# Mutating a minibinder against a nematode DUF19 protein

Our target was a DUF19 domain-containing protein from Panagrolaimidae, or possibly one domain of it: MQAIHTAFLLCALVGIASGGSVCYQKLTDAQTAFNTALGISGLDWFNDQSLWNLVETKYMNDVPHGFRSVCSAVKAYKKVLNFDYLRCVNVVELIRNDDGTASNVSLPQAIQYIGFINHFDFTCGAGFGIFANSPNDCIGQVFNTSAVALGQCRANLKTQLTGSTDPSMACTYIKDFTLCYQNQFKPCGPIAEYFGCEYGRVPSISTFPYCADVATNCHVVVNQHNH

The starting design was an 85-residue minibinder: MSEKQREFLDLQLEFVMTLMEMARSDDPDETEELAEKALDILEEIKELYKEINNDSDDDDFTEDDIEDFKIFHFMVRSAFEEFKR

Predicted structure:
């Protein structure tokens, strides 16, 4: 049935998962722990532009110590949630107060939040050594030397998502955004290109999971062995 | 917070909870009913978006709130395009 198929696609979009019954305050406490660990007051976890600007400013600061401080703050976030991390970190628990009423968080804000969590899972996980041990701190310097270009990558995507009248273009926009990020890391070599690719792809796939055919399947592109 | 912004957030929660209930159901007839309910709620959200987009006097919607509505609308439309394929 058409309605069932459409509704199941929408479940993939919103990332439907089993939520916990008392998660909103725990999530708020975790966000506060993150902010405290970074010495920040007033960070709005639901303002996508502000959050990206903040973390990328940290990534370029005192390289790689700003990056390490962000990952330490992510540990503080996860420590507050402890065993509730997987149960509570989802769209449903962000848009719902502990009493079951709607929170002040919109669905797009919640989806973008999950994208940030997945970004941290990459950068503070598989990507941590890549960033922290980059030769001559090259990856961290990208956030300084290419700050304008990285910002333009994000601004272009937002303009496309808010202005486009052609929904069939969604996965193309995501591909172009991912490549835009990847290109900024090209001067730092193939491992850094992989880092830049995952940096763009991970939050994008969280937002548009049905873009499974996004052309960028991030991996180290190595042609040296074919010489 | 404006009355329309609160209505929008309430509808979004109902939409998501309806999808969750549908995904957990073992009954194909219940699944069909819940899918149709979710799409009806989505239509209410779309109509509210049209009101917000056309009402220049709506006092409490920020530019960020309007951008969120636009992104949500695009995400839903793009999901429909993937379904058609």
């Amino acid at each position: 049935m058409q309605a069932i198929h459409t509704a199941f696609l929408l479940c993939a979009l919103v990332g439907i998962a089993s939520g916990g019954s008392v998660c909103y305050q725990k999530l708020t406490d975790a966000q506060t722990a993150f902010n405290t660990a970074l010495g920040i007051s007033g960070l709005d976890w639901f303002n996508d532009q502000s959050l990206w600007n903040l973390v990328e400013t940290k990534y370029m600061n005192d390289v790689p110590h700003g990056f390490r401080s962000v990952c330490s703050a992510v540990k503080a976030y996860k420590k507050v949630l402890n065993f509730d991390y997987l149960r509570c970190v989802n769209v449903v628990e962000l848009i719902r107060n502990d009493d079951g009423t709607a929170s002040n968080v919109s669905l797009p804000q919640a989806i973008q939040y999950i994208g940030f969590i997945n970004h941290f899972d990459f950068t503070c996980g598989a990507g941590f050594g890549i960033f922290a041990n980059s030769p001559n701190d090259c990856i961290g310097q990208v956030f300084n030397t290419s700050a304008v270009a990285l910002g333009q990558c994000r601004a272009n995507l937002k303009t496309q998502l808010t202005g486009s009248t052609d929904p069939s273009m969604a996965c193309t926009y995501i591909k172009d955004f991912t490549l835009c990020y990847q290109n900024q890391f090209k001067p730092c070599g193939p491992i850094a290109e992989y880092f830049g690719c995952e940096y763009g792809r991970v939050p994008s796939i969280s937002t548009f999971p049905y873009c499974a055919d996004v052309a960028t399947n991030c991996h180290v592109v190595v042609n040296q062995h074919n010489h | 917070m404006s009355e329309k912004q609160r209505e929008f957030l309430d509808l979004q929660l109902e939409f998501v909870m309806t999808l969750m209930e549908m995904a957990r159901s073992d009954d194909p007839d219940e699944t069909e009913e819940l899918a149709e309910k979710a799409l009806d709620i989505l239509e209410e959200i779309k109509e509210l978006y049209k009101e917000i987009n056309n009402d220049s006097d709506d006092d409490d919607f920020t530019e960020d709130d309007i951008e969120d509505f636009k992104i949500f609308h695009f995400m839903v439309r793009s999901a429909f395009e993937e379904f058609k394929r």

The binder met the target with three helices. Helix 1 ran along the target's N-terminal helix and the stretch from Val92 to Leu107, while helix 2 touched the target near Ala3, Ile4 and Phe8. Helix 3 reached the target around Leu161, Pro167, Phe208 and Tyr210. Nothing was measured in a laboratory: all structures and binding outcomes were computed.

Each round mutated the current lead, initially the starting design, and was compared with it.

## Round 1: Q12T/M75G/F83L

Binder Gln12 packed on target Ser106 and Leu107 and hydrogen-bonded to the Leu107 backbone. Binder Met75 lay against target Leu13, Ile111, Thr207 and Phe208, and binder Phe83 against target His5.

The mutant was a poorer predicted binder. The shorter threonine lost the hydrogen bond, glycine kept only a backbone bond to target Tyr210, and leucine moved to target Gln2 and Thr6. Lost bonding or packing could have been responsible, but the mutations were not separated.

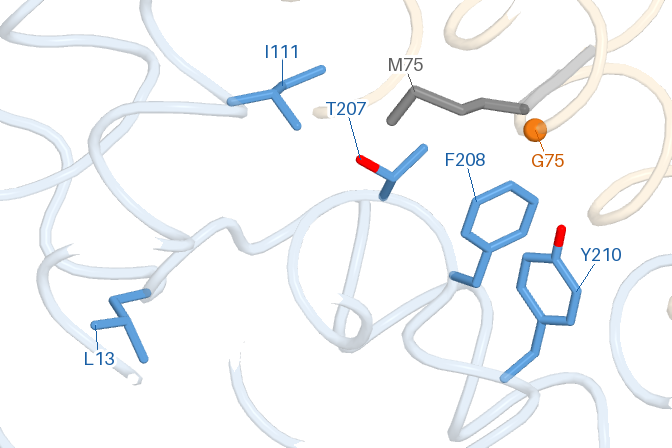
M75G near target Leu13, Ile111, Phe208 and Tyr210, with the old side chain gray, the new one orange and target residues blue. In every panel, a dashed line is a polar contact in that particular model; only those that persist from model to model count as bonds in the text.

## Round 2: V16L/I71A/F83Y

Binder Val16 touched target Ile95 and Leu107, binder Ile71 touched target Leu161 and Thr162, and binder Phe83 rested on target His5.

This combination ranked worse. Leucine reached target Val14 and Val92 but left Leu107, alanine kept only Leu161, and binder Glu67 lost its salt bridge to target Lys158. Tyrosine's new hydrogen bond to the target His5 backbone apparently did not compensate.

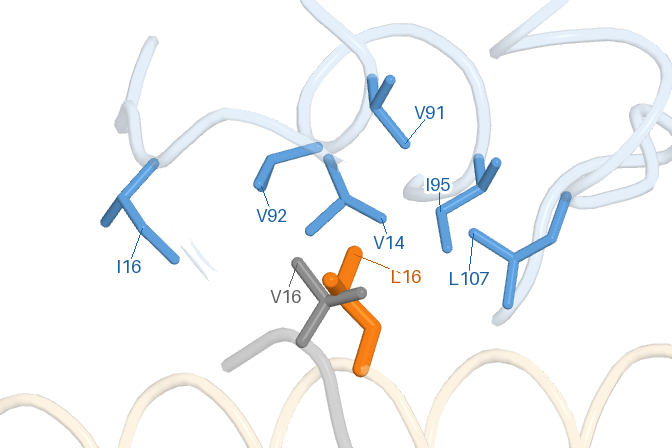
V16L among target Val14, Val92, Ile95 and Leu107.

## Round 3: L19M/I71L/E81D

Binder Leu19 packed on target Ala7, Leu10 and Cys11. On binder helix 3, Ile71 met target Leu161 and Thr162, and Glu81 met target Pro167 and Ser168.

Predicted binding was essentially unchanged, so the lead stayed. Methionine switched to target Phe8, leucine lay on target Pro108 and Leu161, and aspartate kept glutamate's partners. Each replacement preserved its chemical class, which may explain the tolerance.

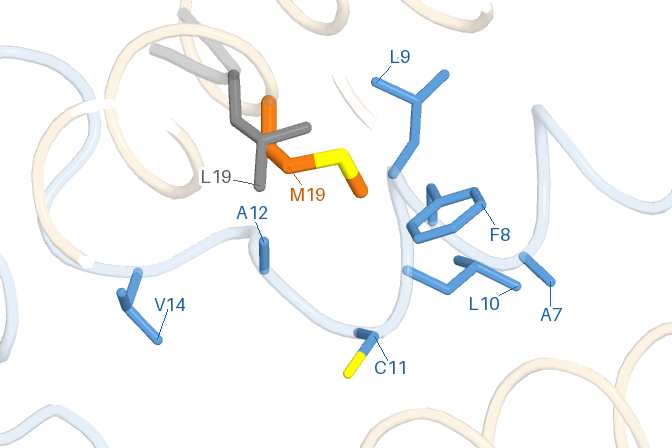
L19M beside target Ala7, Phe8, Leu10 and Cys11.

## Round 4: R77Y

Binder Arg77 hydrogen-bonded to the backbone of target Thr165 and packed on target Pro167.

With tyrosine, the design ranked about the same and was not adopted. The ring kept the proline contact without the hydrogen bond, suggesting that neither that bond nor the positive charge was essential.

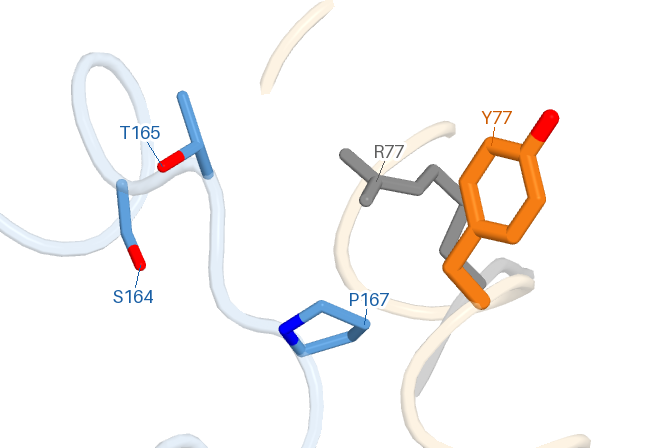
R77Y next to target Ser164, Thr165 and Pro167.

## Round 5: S78G

Binder Ser78 sat against target Pro167 and Tyr210, hydrogen-bonding to the tyrosine.

Predicted binding was improved, and S78G entered the current lead. Glycine only grazed those two residues. Elsewhere, binder Val16 gained target Val14, and binder Arg24 bonded to the backbone of target Ala17. Glycine usually costs helix stability, but here removing a side chain may have let the binder settle more comfortably against the target.

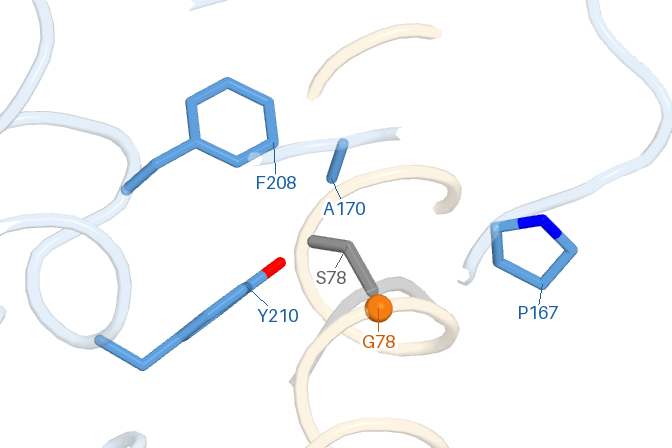
S78G facing target Pro167, Ala170, Phe208 and Tyr210.

## Round 6: E67D/D68L/I71L

Binder Glu67 formed a salt bridge with target Lys158. Binder Asp68 touched target Pro108 and hydrogen-bonded to Gln112, while binder Ile71 packed on target Leu161, Thr162 and Phe208.

The predicted effect was strongly negative. Aspartate preserved the salt bridge, but binder Leu68 could not bond to target Gln112, and binder Leu71 let go of target Thr162. Since I71L had appeared in a neutral combination earlier, the lost polar contact at 68 was a reasonable, unproven suspect.

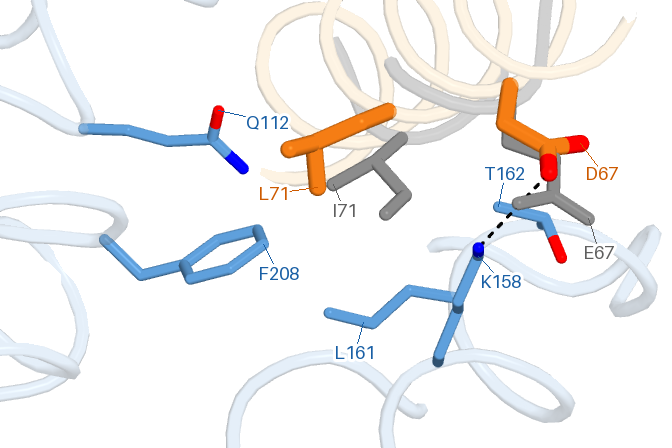
I71L and E67D with target Lys158, Leu161, Thr162 and Phe208.

## Round 7: M22Q/F72Y/R77Y

Binder Met22 lay on target Ala7 and Phe8, and binder Phe72 on target Leu107 and Ile111. Binder Arg77 still engaged target Thr165 and Pro167.

This design ranked far worse, and the binder shifted on the target. Glutamine made no lasting contact, while binder Tyr72 added a hydrogen bond to the target Pro108 backbone. R77Y alone had been neutral, so the likelier cause was added polarity at 22 or 72, both facing hydrophobic surfaces.

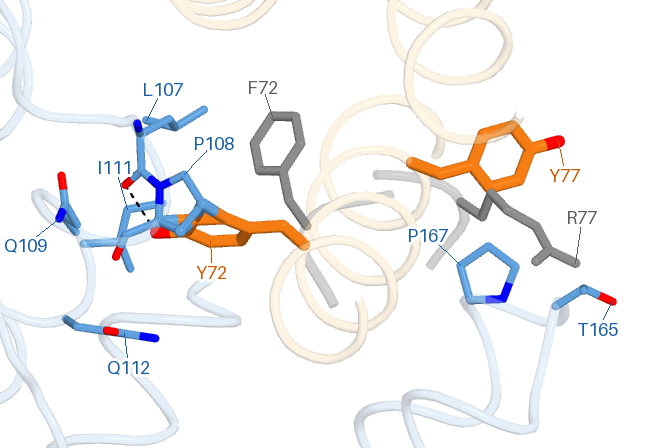
F72Y and R77Y with target Leu107, Pro108, Ile111, Thr165 and Pro167.

## Round 8: F74Y

Binder Phe74 occupied a pocket lined by target Leu161, Ser164, Asp166, Pro167, Ala170, Tyr173 and Phe208.

Adding a hydroxyl reduced predicted binding. Tyrosine hydrogen-bonded to target Ser164 and the backbones of Asp166 and Ala170, but lost Tyr173, and binder Leu19 and Met22 gave up some packing. Accommodating the hydroxyl probably disturbed the fit more than the new bonds repaid.

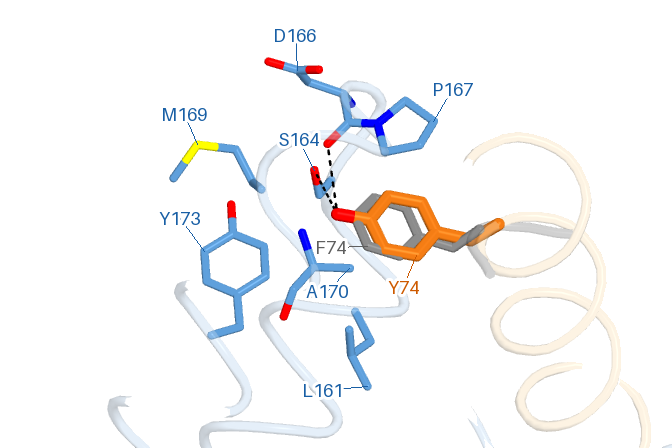
F74Y among target Leu161, Ser164, Asp166, Ala170 and Tyr173.

## Round 9: L9N/M20V/R77E

Binder Leu9 rested on target Asn104 and Ser106, and binder Met20 on target Ile16, Ala17 and Val92. Binder Arg77 bonded to the target Thr165 backbone and touched Pro167.

The result was a better predicted binder, and all three mutations joined S78G in the current lead. Asparagine hydrogen-bonded to the backbone of target Ser103, valine kept only Ala17, and glutamate kept Pro167. An amide plausibly suited that polar loop better than leucine had, although no mutation could be credited individually.

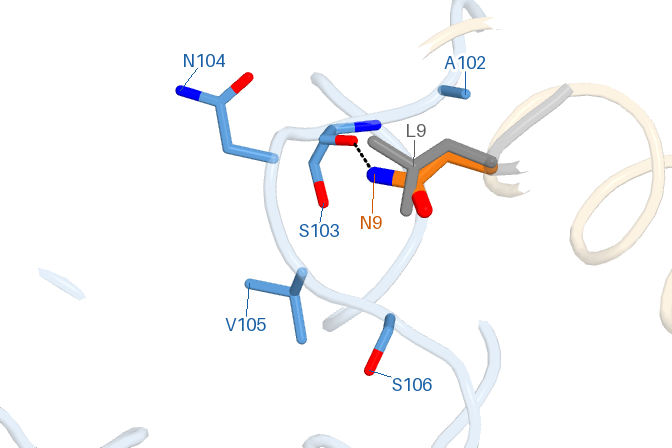
L9N beside the target loop from Ala102 to Ser106.

## Round 10: L13F/A23S/V76E

Binder Leu13 packed on target Ile95, Arg96, Thr101 and Ala102. Binder Ala23 merely brushed target Phe8 and Cys11, as binder Val76 did target Leu10.

Predicted binding was greatly reduced, and the binder changed position. Phenylalanine kept leucine's partners, serine found no stable contact, and glutamate lay against target Leu107. Binder Asn9 and Gln12 lost their bonds to the target backbone. A bulkier ring, or a charge against a hydrophobic residue, could have caused the displacement.

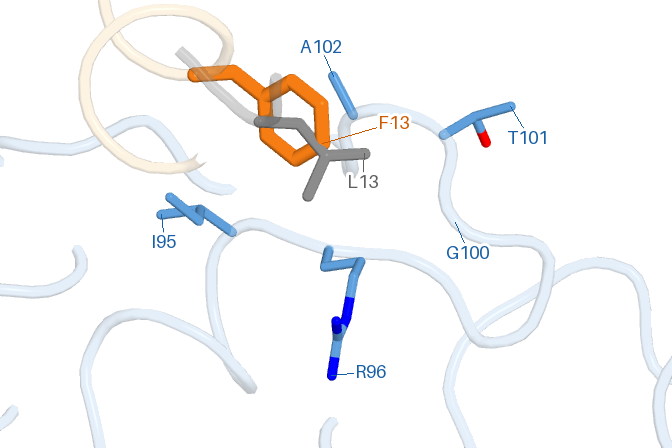
L13F against target Ile95, Arg96, Thr101 and Ala102.

## Round 11: F72A

The ring of binder Phe72 lay on target Leu107 and Ile111.

Alanine made this a much poorer predicted binder. It touched only target Pro108, and binder Val16 and Leu19 also lost contacts. This single mutation suggested that the ring both covered a hydrophobic patch and helped keep helix 1 seated.

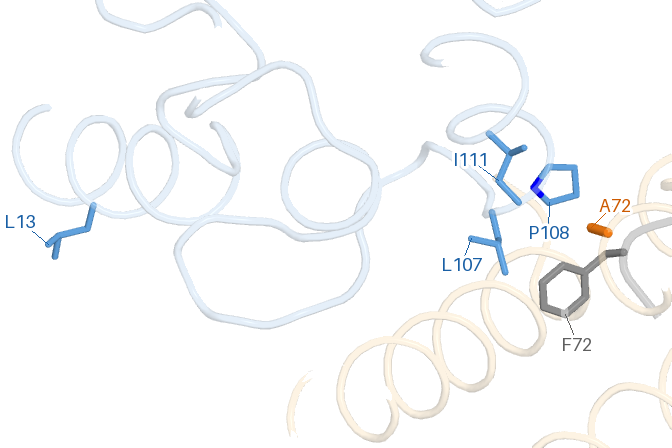
F72A near target Leu13, Leu107, Pro108 and Ile111.

## Round 12: L42K/M75Q/E82R

Binder Leu42 hardly reached target Leu10. Binder Met75 packed on target Leu10, Leu13, Phe208 and Tyr210, and binder Glu82 also touched that tyrosine.

The mutant ranked far worse, although glutamine bonded to the target Thr207 backbone and arginine formed a salt bridge with target Asp213. Lysine remained at the fringe of target Leu10. Placing polar groups in hydrophobic surroundings, at 75 or 42, may have outweighed the new bonds.

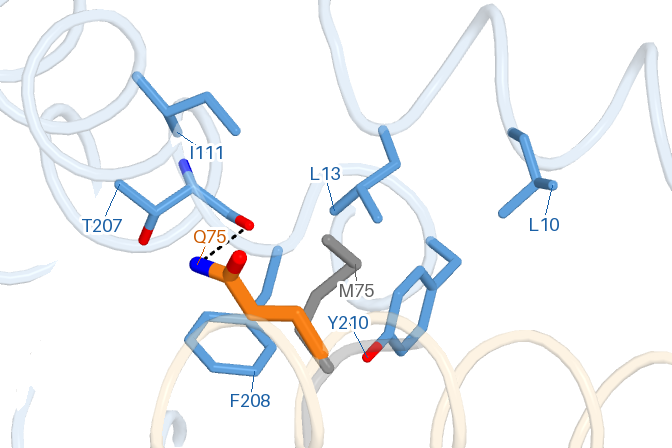
M75Q among target Leu10, Leu13, Thr207, Phe208 and Tyr210.

## Round 13: F72M/F74I/F80L

Binder Phe72 covered target Leu107 and Ile111, binder Phe74 filled the pocket between target Leu161 and Tyr173, and binder Phe80 touched target Gln2 and Thr6.

Replacing these rings had a negative predicted effect. Methionine retained its predecessor's partners, but isoleucine reached only target Ser164 and Pro167, and leucine made no consistent contact. The underfilled pocket seemed the most likely cost, though it was not isolated.

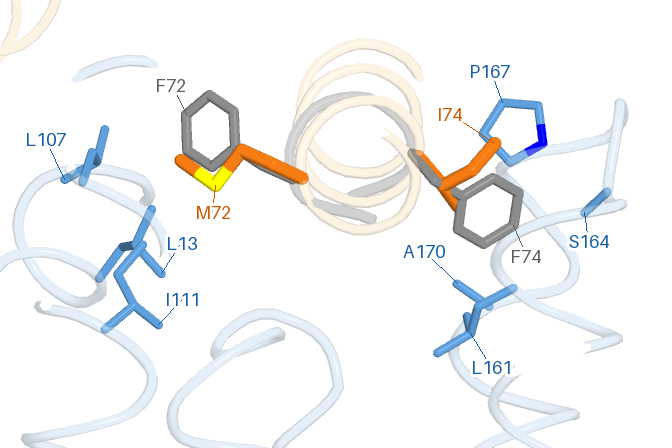
F74I and F72M with target Leu107, Ile111, Leu161, Ser164 and Pro167.

## Round 14: M75G/E82F/F83L

Binder Met75 lay among target Leu10, Leu13, Phe208 and Tyr210. Binder Glu82 touched target Tyr210, and binder Phe83 touched target Gln2 and His5.

The ranking hardly moved, and the lead was kept. Glycine again retained only its backbone bond, while phenylalanine packed on target Tyr210 and leucine on target His5, Thr6 and Leu9. Methionine was thus dispensable in this setting, perhaps because other packing compensated. That made Q12T more suspect in round 1, although the lead had since changed.

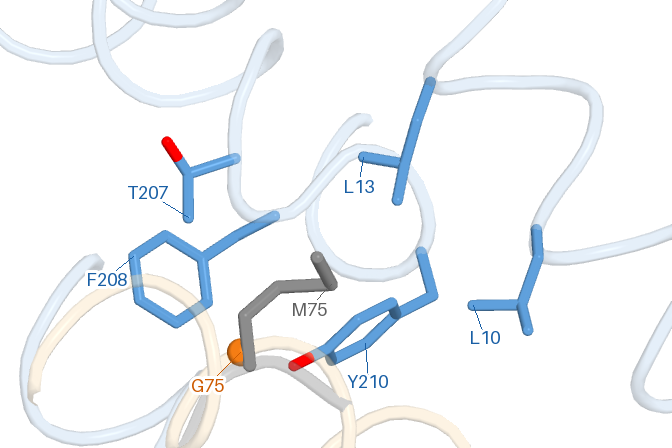
M75G with target Leu10, Leu13, Phe208 and Tyr210.

## Round 15: M17L

Binder Met17 made only glancing contact with target Val92 and Arg96.

Leucine left predicted binding about level and was not carried forward. It was just as peripheral, so exchanging these hydrophobic side chains probably altered little at the interface.

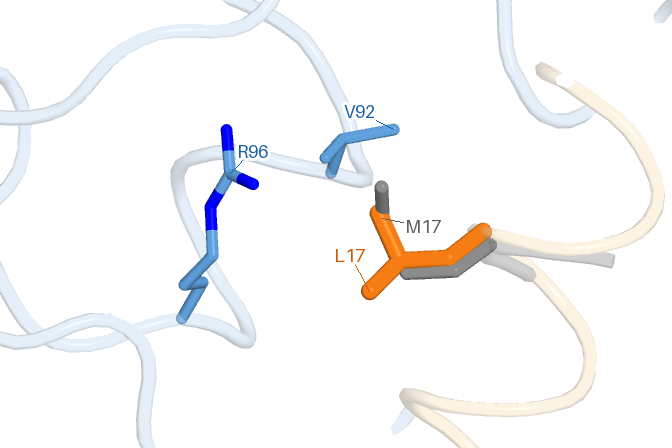
M17L near target Val92 and Arg96.

## Round 16: D10L/L13F/F15L

Binder Asp10 skimmed target Ala102, and binder Leu13 packed on target Ile95, Arg96, Thr101 and Ala102. Binder Phe15 leaned on target Leu107.

Together, the mutations gave a poorer predicted binder. Binder Leu10 stayed marginal, Phe13 gained no partners, and Leu15 scarcely reached the target. L13F had now appeared in two poorer designs, hinting at crowding, but thinner packing on target Leu107 was also a possible cause.

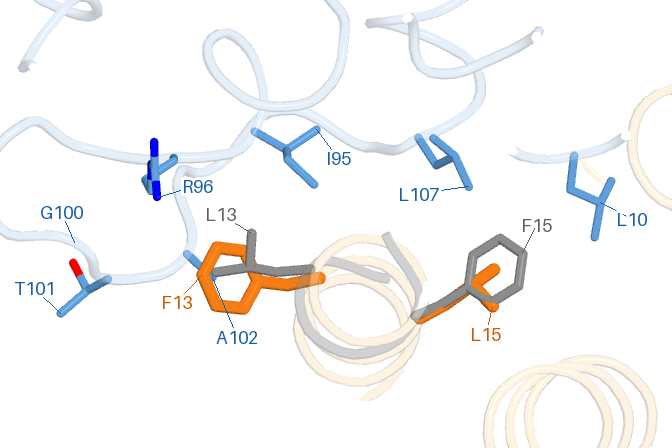
L13F and F15L with target Ile95, Arg96, Ala102 and Leu107.

## Round 17: V16L/R24M/M75E

Binder Val16 contacted target Val14, Val92, Ile95 and Leu107, and binder Arg24 bonded to the target Ala17 backbone. Binder Met75 sat among target Leu10, Leu13, Phe208 and Tyr210.

Predicted binding fell sharply. Leucine lost target Val14 and Leu107, methionine could not replace arginine's bond, and glutamate packed only on target Phe208. Burying a carboxylate is costly, so position 75 may have tolerated a gap better than a charge, though the other losses could also have contributed.

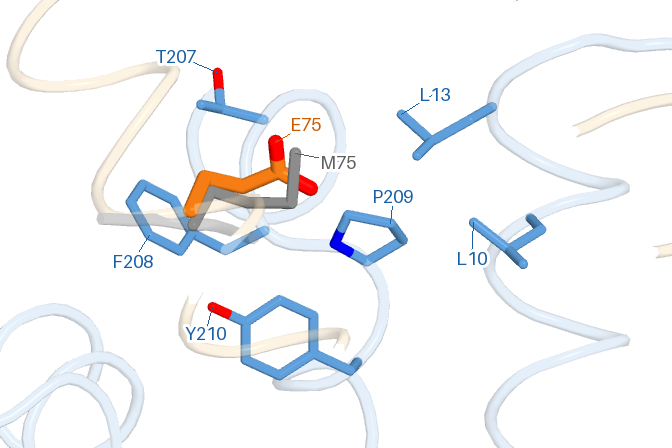
M75E among target Leu10, Leu13, Phe208 and Tyr210.

## Round 18: F83L

Binder Phe83, near the end of helix 3, touched target Gln2 and His5.

The predicted effect was negligible, and the lead stood. Leucine spread over target Met1, His5, Thr6 and Leu9, while binder Phe80 lost target Gln2. This edge position apparently did not require an aromatic ring.

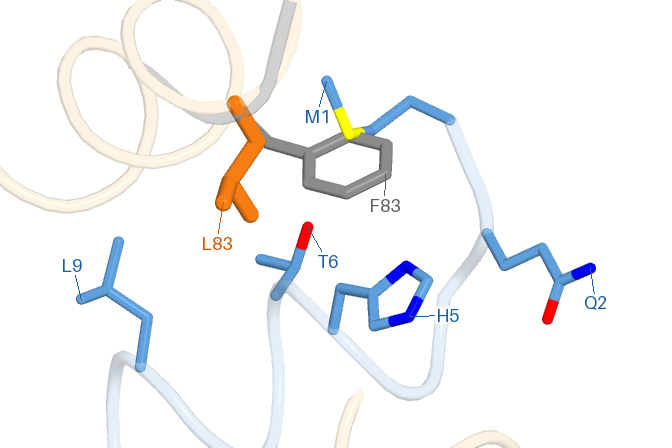
F83L beside target Met1, Gln2, His5, Thr6 and Leu9.

## The final design and what the target favored

The best design came from round 9 and carried L9N/M20V/R77E/S78G: MSEKQREFNDLQLEFVMTLVEMARSDDPDETEELAEKALDILEEIKELYKEINNDSDDDDFTEDDIEDFKIFHFMVEGAFEEFKR

It ranked far better than the start, and its interface was predicted with confidence.

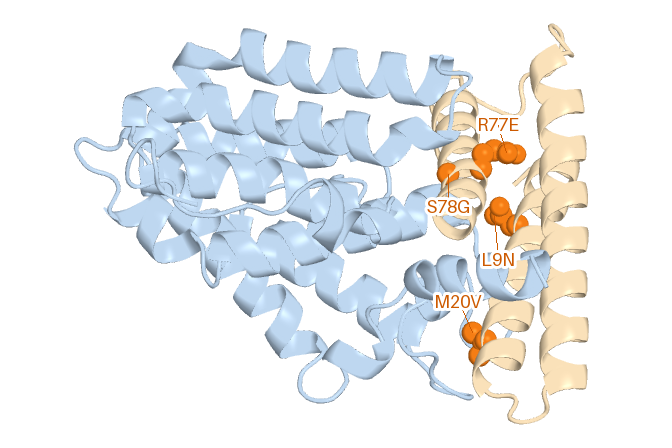
The final complex, with the target pale blue, the binder pale orange and side chains that differ from the start as orange spheres.

Single mutations gave the clearest guidance, all on binder helix 3. The predictions favored a large hydrophobic residue at 72, over target Leu107 and Ile111, and phenylalanine at 74, in the pocket by target Leu161 and Tyr173. They preferred glycine to serine at 78, opposite target Pro167 and Tyr210. Binder positions 17, 77 and 83 were more permissive.

Combined mutations gave less certain guidance. On binder helix 1, the predictions favored keeping Leu13 and Val16 against target Ile95, with hydrophobic side chains at 15, 19 and 22. They also favored the backbone-bonding side chains of binder Asn9, Gln12 and Arg24. On helix 3, the better designs kept binder Glu67 by target Lys158, Asp68 by target Gln112, and a sizeable aliphatic residue at 71.

The predictions argued against shrinking binder Phe72 to alanine, adding a hydroxyl to Phe74 and, more tentatively, placing polar or charged side chains at 75 or 76. On this target, they favored well-fitted hydrophobic packing over extra hydrogen bonds that disturbed it.